Q: Which surface of the target does the binder cover? The target is a VapC family toxin from an Opitutae type II toxin-antitoxin system, and the binder is a 63-residue minibinder.

Target: MIAFDTNHLLRHVLDDDTKQCAHVHSLIESAESADEQIHLLDLVLMETCWVLQSGMDFDREGWCHVLDNLLQDPVFSFDDSGRLWKALDRYRKGKADFDDYLILGHSESIGAKLETFDKKLKKEL

Starting binder: GREIYEEVKKVFEKVKDLPPEEAVERLKAQYREYAEKQGKWSEEQIDILARFVLKAQRRLEAQ

This is the structural model for those sequences.
Amino acid sequence: MIAFDTNHLLRHVLDDDTKQCAHVHSLIESAESADEQIHLLDLVLMETCWVLQSGMDFDREGWCHVLDNLLQDPVFSFDDSGRLWKALDRYRKGKADFDDYLILGHSESIGAKLETFDKKLKKEL
Amino acid sequence: GREIYEEVKKVFEKVKDLPPEEAVERLKAQYREYAEKQGKWSEEQIDILARFVLKAQRRLEAQ
């Protein structure tokens, strides 16, 4: 099993550099042929979201489309896909940043009550 | 916000057997229609989303 860093995931999503994209595509096909998965860490997903939104002006809907399709793809493994699906659903319905919903889900997974100064997130708690 | 996901998936079902570039153009048209109503996405973002969604959905279909 391999893990993608943020740049490999961006090549997969953006398809914007022919040589690197071809390499990333070959890694995905090799994993699929070997019946193996490629791991996408929460940190990589958070950074990818930030790059798409801050660097390329993707809005919330754009990130939702990207993440929804990553989560559906059986070639990818995740730290906790159930937590990610829940974070995505909260993000669609709420107004806080995506990383806030990841933080919330992590806090819940350890039985911790999340403290926050973010008014948008507090209204959803 | 979830409406565009469902509309794009419906379009994918109609175009999944077309040549990739033709299928991409059909998905782009759907995203463009949404973007014009909402004023949200550039042509670059529409191209990225359409190509990524087509690729992702074709991988799911092949399962």

A: It covers the target's helix around H65, V66 and N69, the adjoining patch of H12, V13, L14 and F58, and acidic edges at D59 and E61 on one side and E32 and D73 on the other. All structures and binding effects here are computed from models, not measured.

Q: Would you keep or drop a binder variant with R to D at position 2, L to Y at 49, F to S at 52 and V to N at 53?

A: Drop it; predicted binding suffers badly. No reliable complex emerges. Serine would fill little of the space F52 occupies against the target's V13, V66 and L70, but any of the substitutions could contribute.

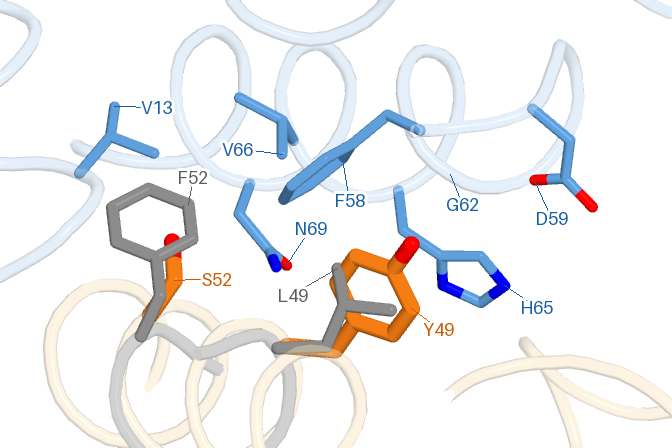
L to Y at 49 and F to S at 52 near target V13, F58 and V66, with old side chains gray, new ones orange and target residues blue. In every panel, a dashed line is a polar contact in that particular model; the discussion ignores those that don't recur across predictions.

Q: Are R to Y at position 2, Y to F at 5, I to R at 48 and L to M at 49 tolerated without loss of affinity?

A: No, predicted affinity falls sharply. The binder's placement becomes uncertain. One suspect is arginine at 48, which brings a charge where isoleucine lies against the target's nonpolar L14 and F58.

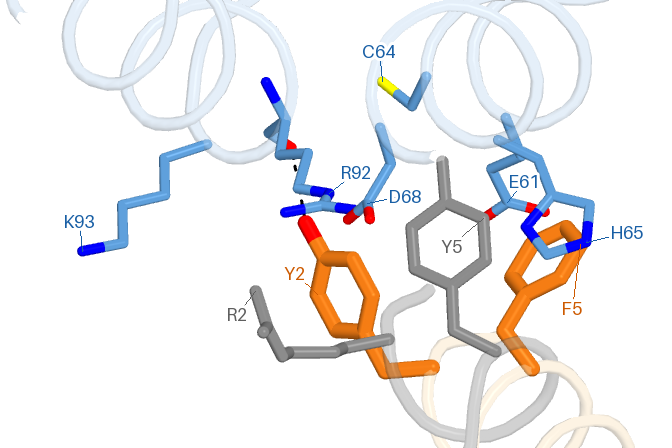
Y to F at 5 and R to Y at 2 near target C64, H65 and R92.

Q: Does a variant with W to Y at position 41 and F to H at 52 bind less well than the starting design?

A: Yes, far less well in the prediction. It has no dependable fit. The loop's W41 hydrogen-bonds to target D59, while F52 covers a largely nonpolar patch that may suit the more polar histidine poorly.

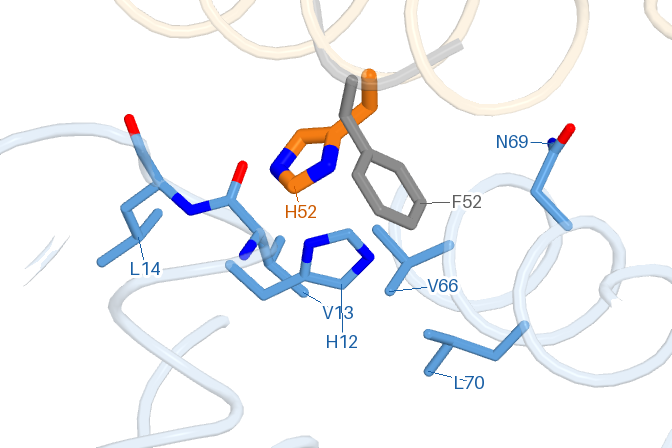
F to H at 52, laid onto the earlier design's pose, near target V13, V66 and L70.

Q: Would I to E at position 4 with R to K at 59 tighten or loosen the grip?

A: Loosen it, the models suggest. Position 4 trades contact with target H65 for a negative charge near target E61, probably a repulsion. Lysine at 59 keeps the salt bridges to target E32 and D73 but no longer rests against E32 or V75.

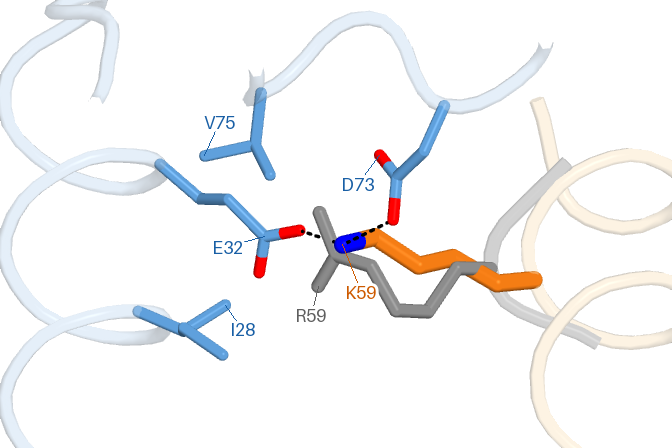
R to K at 59 near target E32, D73 and V75.

Q: Keep or drop Y to H at position 31 with W to P at 41?

A: Drop it; computed binding is much weaker. No convincing arrangement forms. The substitutions disturb hydrogen bonds from Y31 to target H65 and from W41 to target D59, and proline may also reshape the loop.

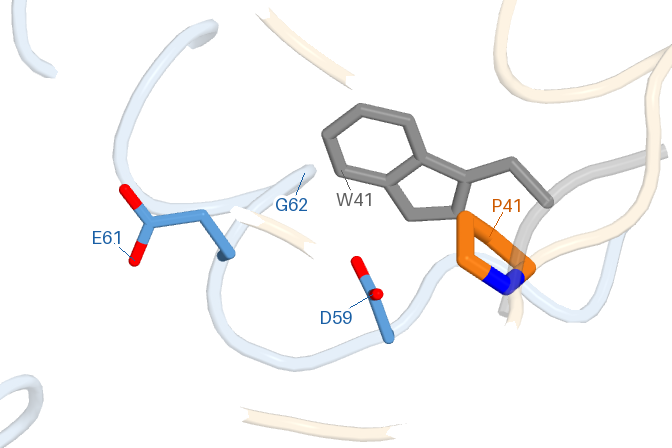
W to P at 41 near target D59, E61 and G62.

Q: Are R to E at position 2 and Y to F at 5 tolerated?

A: Yes, with predicted affinity about unchanged, so the starting design stays. Position 2 exchanges one like-charge neighbour, target R92, for another, D89. Phenylalanine loses the hydrogen bonds to the backbone of target C64 and H65 but still lies against both, suggesting the hydroxyl is dispensable.

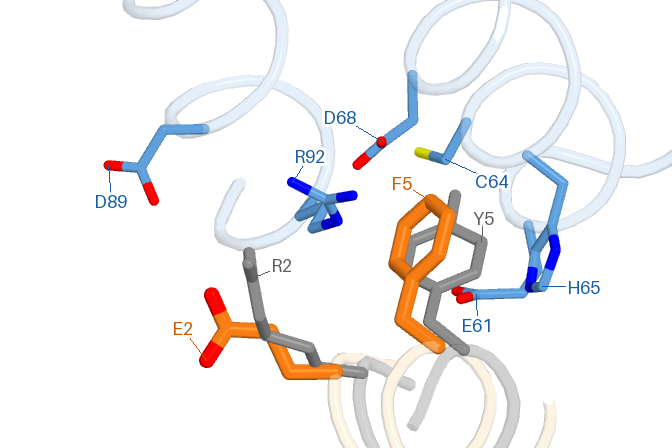
Y to F at 5 and R to E at 2 near target H65, D89 and R92.

Q: Does the binder do less well with Y to H at position 5, E to Y at 44, Q to K at 45 and Q to S at 57?

A: Yes, it is predicted to bind far less well. Its position is unresolved. Several hydrogen bonds are at stake, including Q45's to the backbone of target M56 and D57, and Q57's to target N69.

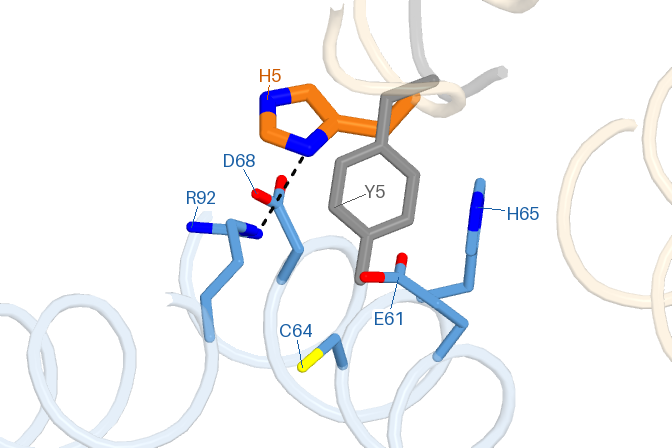
Y to H at 5 near target C64, H65 and R92.

Q: Would L to I at position 49 with F to Y at 52 tighten or loosen the grip?

A: Loosen it, by prediction. Isoleucine keeps target F58 and adds H65, and tyrosine touches the same residues as phenylalanine. The extra hydroxyl may sit poorly there, but the visible losses lie elsewhere, including binder K55's hydrogen bond to the side chain of target H12.

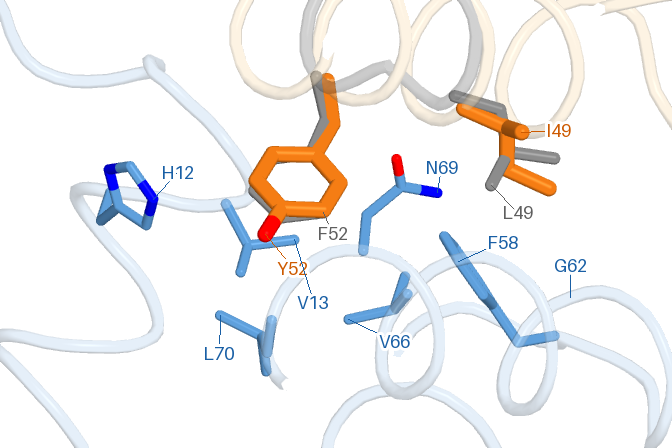
F to Y at 52 and L to I at 49 near target V13, F58 and V66.

Q: Would you keep or drop L to F at position 49 alone?

A: Keep it; predicted binding improves, making this the best design so far. Leucine on the third helix rests only on target F58, whereas the ring also reaches G62 and H65. It probably fills space left open by glycine's lack of a side chain. Binder Y34 also gains a hydrogen bond to target E61.

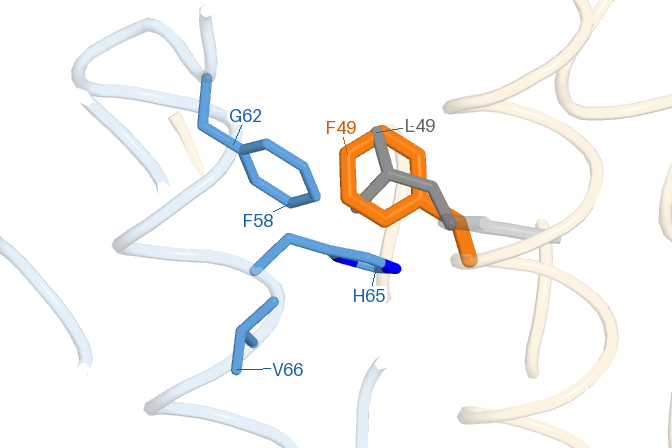
L to F at 49 near target F58, G62 and H65.

Q: On that background, are Y to L at position 34 and F to L at 52 tolerated?

A: No, the modelled loss of affinity is large. No trustworthy complex remains. Leucine at 34 cannot make the hydrogen bond to target E61, and position 52 shrinks, but this pair cannot tell us which matters.

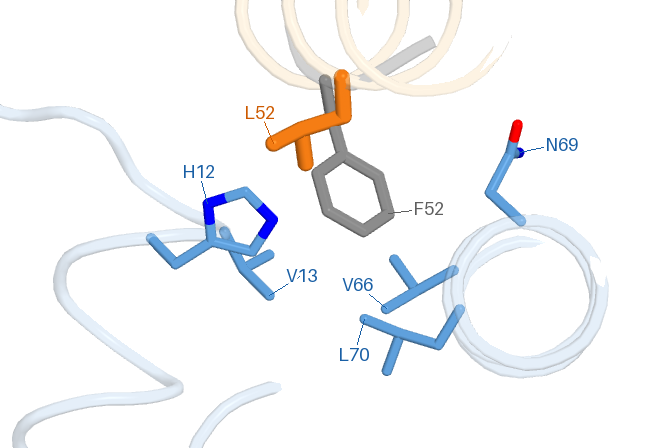
F to L at 52, laid onto the earlier design's pose, near target V13, V66 and L70.

Q: Does Q to R at position 45 with V to Y at 53 bind less well than the best design so far?

A: Yes, much less well, as computed. Arginine keeps the hydrogen bond to target M56's backbone but loses the one to D57's. Tyrosine touches target H65, as valine does. These modest changes don't explain so large a fall.

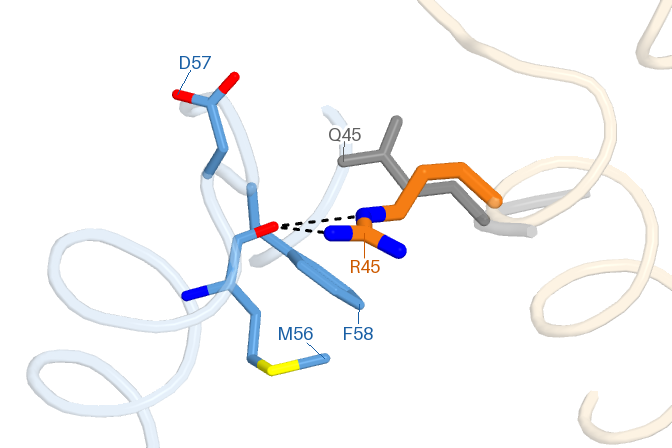
Q to R at 45 near target M56, D57 and F58.

Q: Would R to S at position 2 with I to L at 4 tighten or loosen the grip?

A: Tighten it, the models say, and both carry forward. Serine gives up a salt bridge to target D68 but removes a positive charge beside target R92. Leucine settles against target H65, which isoleucine by now only grazes. Less repulsion, closer packing or both could account for it.

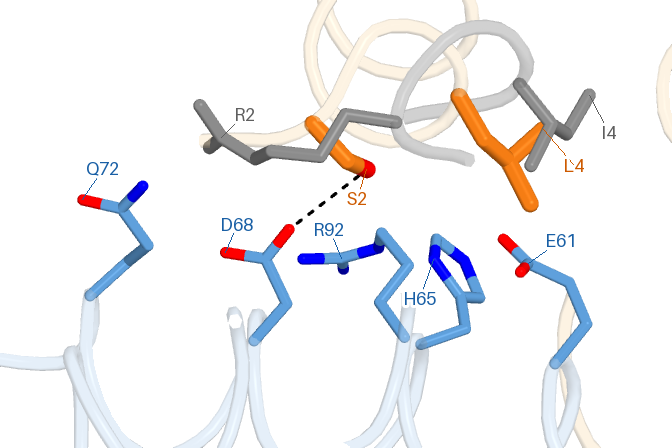
R to S at 2 and I to L at 4 near target H65, D68 and R92.

Q: Keep or drop V to T at position 8 with F to L at 49?

A: Drop it; predicted binding suffers. Position 8 hardly reaches the target either way. Leucine at 49 gives up target G62 and H65, and binder Y34 loses its bond to E61, which supports the earlier case for the ring.

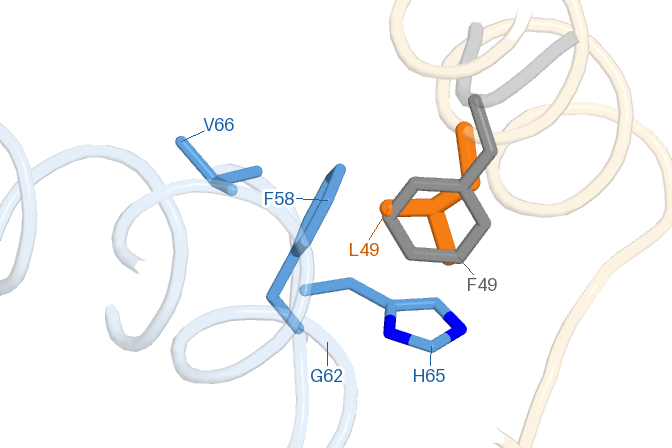
F to L at 49 near target F58, G62 and H65.

Q: Are R to V at position 59 and Q to D at 63 tolerated?

A: No, expected affinity drops steeply. The binder finds no reliable placement. Valine cannot form arginine's salt bridges with target E32 and D73, and aspartate puts a negative charge where glutamine hydrogen-bonds to E32. Both plausibly clash with what this acidic edge needs.

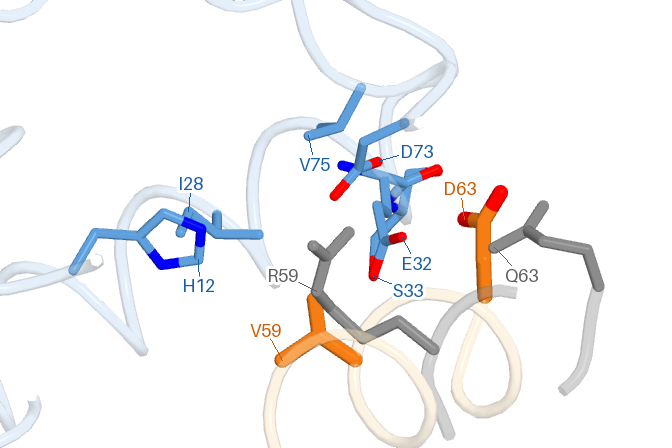
R to V at 59 and Q to D at 63, laid onto the earlier design's pose, near target E32 and D73.

Q: Does a variant with G to M at position 1, F to L at 52, V to N at 53 and A to S at 56 bind less well?

A: No, it is predicted to bind better and becomes the best design so far. Asparagine and serine replace marginal contacts with hydrogen bonds to target N69's side chain and backbone, respectively. Leucine loses target L70 but keeps H12, V13, V66 and N69, while methionine only brushes D68. The new bonds may drive the gain, though none is isolated. Leucine at 52 and asparagine at 53 both appear in earlier losses, so their effects seem to depend on the accompanying substitutions.

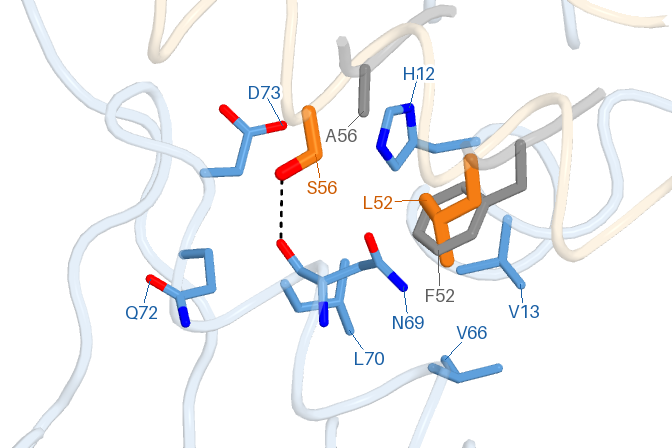
F to L at 52 and A to S at 56 near target V66, N69 and D73.

Q: Would F to Y at position 49 tighten or loosen the grip?

A: Likely neither, by prediction, so phenylalanine stays. Both rings contact target F58, G62, H65 and V66, and the hydroxyl appears to add nothing.

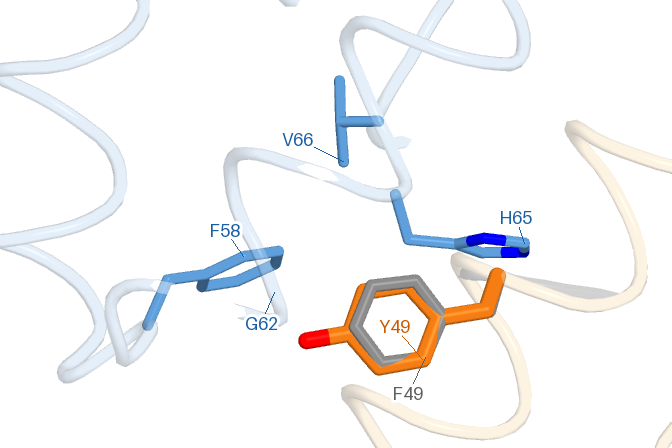
F to Y at 49 near target F58, G62, H65 and V66.

Q: Keep or drop K to Y at position 40?

A: Either way; computed binding scarcely shifts, and lysine stays. Tyrosine makes no lasting contact, forfeiting salt bridges to target D59 and E61. Such bridges from a loop may be worth little when water competes for the charges.

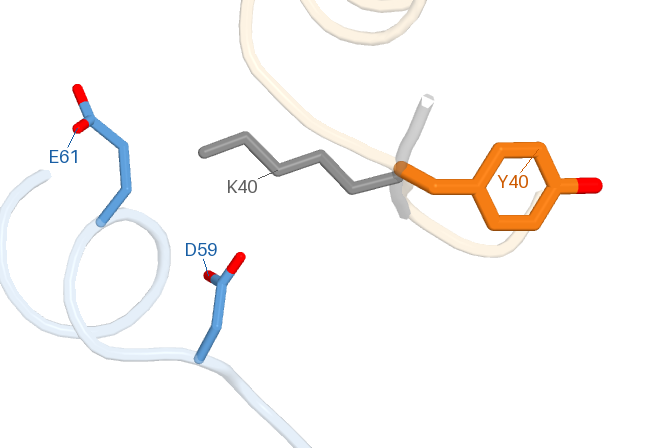
K to Y at 40 near target D59 and E61.

Q: Are Q to M at position 45, I to V at 48, L to R at 52 and R to M at 59 tolerated?

A: No, predicted affinity is greatly reduced. No credible complex forms. The variant removes Q45's hydrogen-bonding group and R59's charge, shortens position 48 and points a charge toward target V13 and V66. Any of these could hurt.

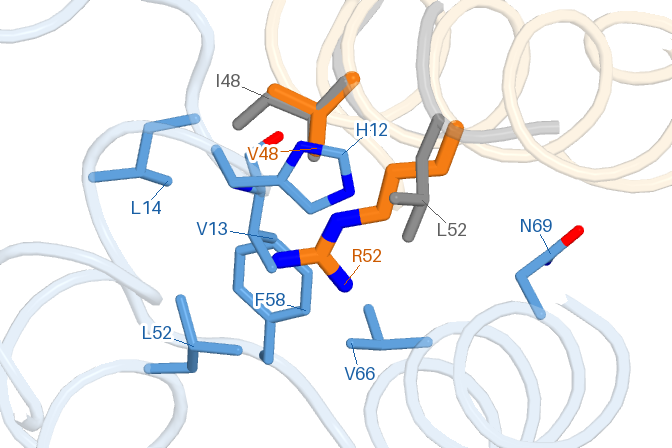
L to R at 52 and I to V at 48, laid onto the earlier design's pose, near target V13, L14, F58 and V66.

Q: Does W to F at position 41 with E to R at 44 bind less well than the best design so far?

A: No, it binds better in the models, and both are kept. Phenylalanine loses the hydrogen bond to target D59 but still lies against E61 and G62. Position 44 only skims target M56 before and after. The contacts don't explain the gain, though a more positive binder may suit the nearby acidic residues.

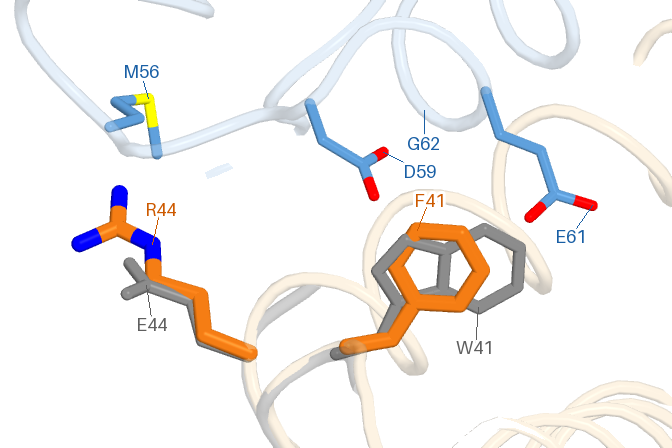
W to F at 41 and E to R at 44 near target M56, D59 and E61.

Q: Which design is best overall?

A: That last variant, predicted to bind far better than the start, with a confidently modelled interface.

Final binder: MSELYEEVKKVFEKVKDLPPEEAVERLKAQYREYAEKQGKFSERQIDIFARLNLKSQRRLEAQ

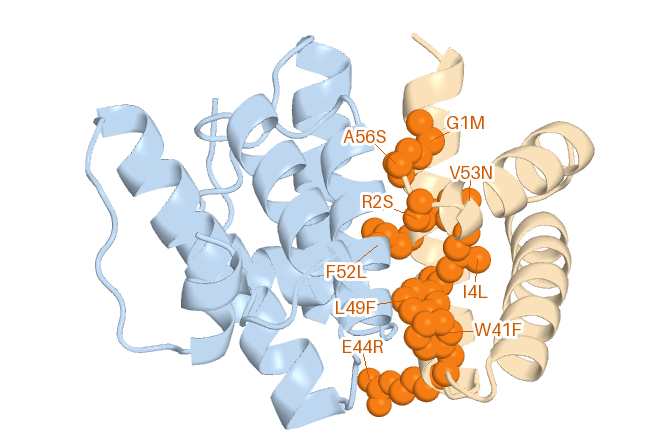
The final complex, with the target pale blue, the binder pale orange and side chains that differ from the start as orange spheres.

Q: What does this target want from a binder?

A: The predictions favor a nonpolar centre on the binder's third helix: isoleucine at 48 and leucine at 52 over the target's V13, L14 and V66 patch, and an aromatic ring at 49 spanning target F58, G62 and H65. That ring is the only gain traced to a single substitution.

Around it, they favor hydrogen-bonding side chains: Q45 for the backbone of target M56 and D57, N53 and S56 for target N69, Y31 for target H65 and Y34 for target E61. Binder R59 pairs with target D73, while L4, a ring at 5 and F41 add packing. The salt bridges from position 40 appear optional.

They argue against polar or charged residues in the nonpolar centre, replacing Q45 or R59, and acidic side chains facing target E61 or E32. These warnings come from combined substitutions, so the share of each remains uncertain.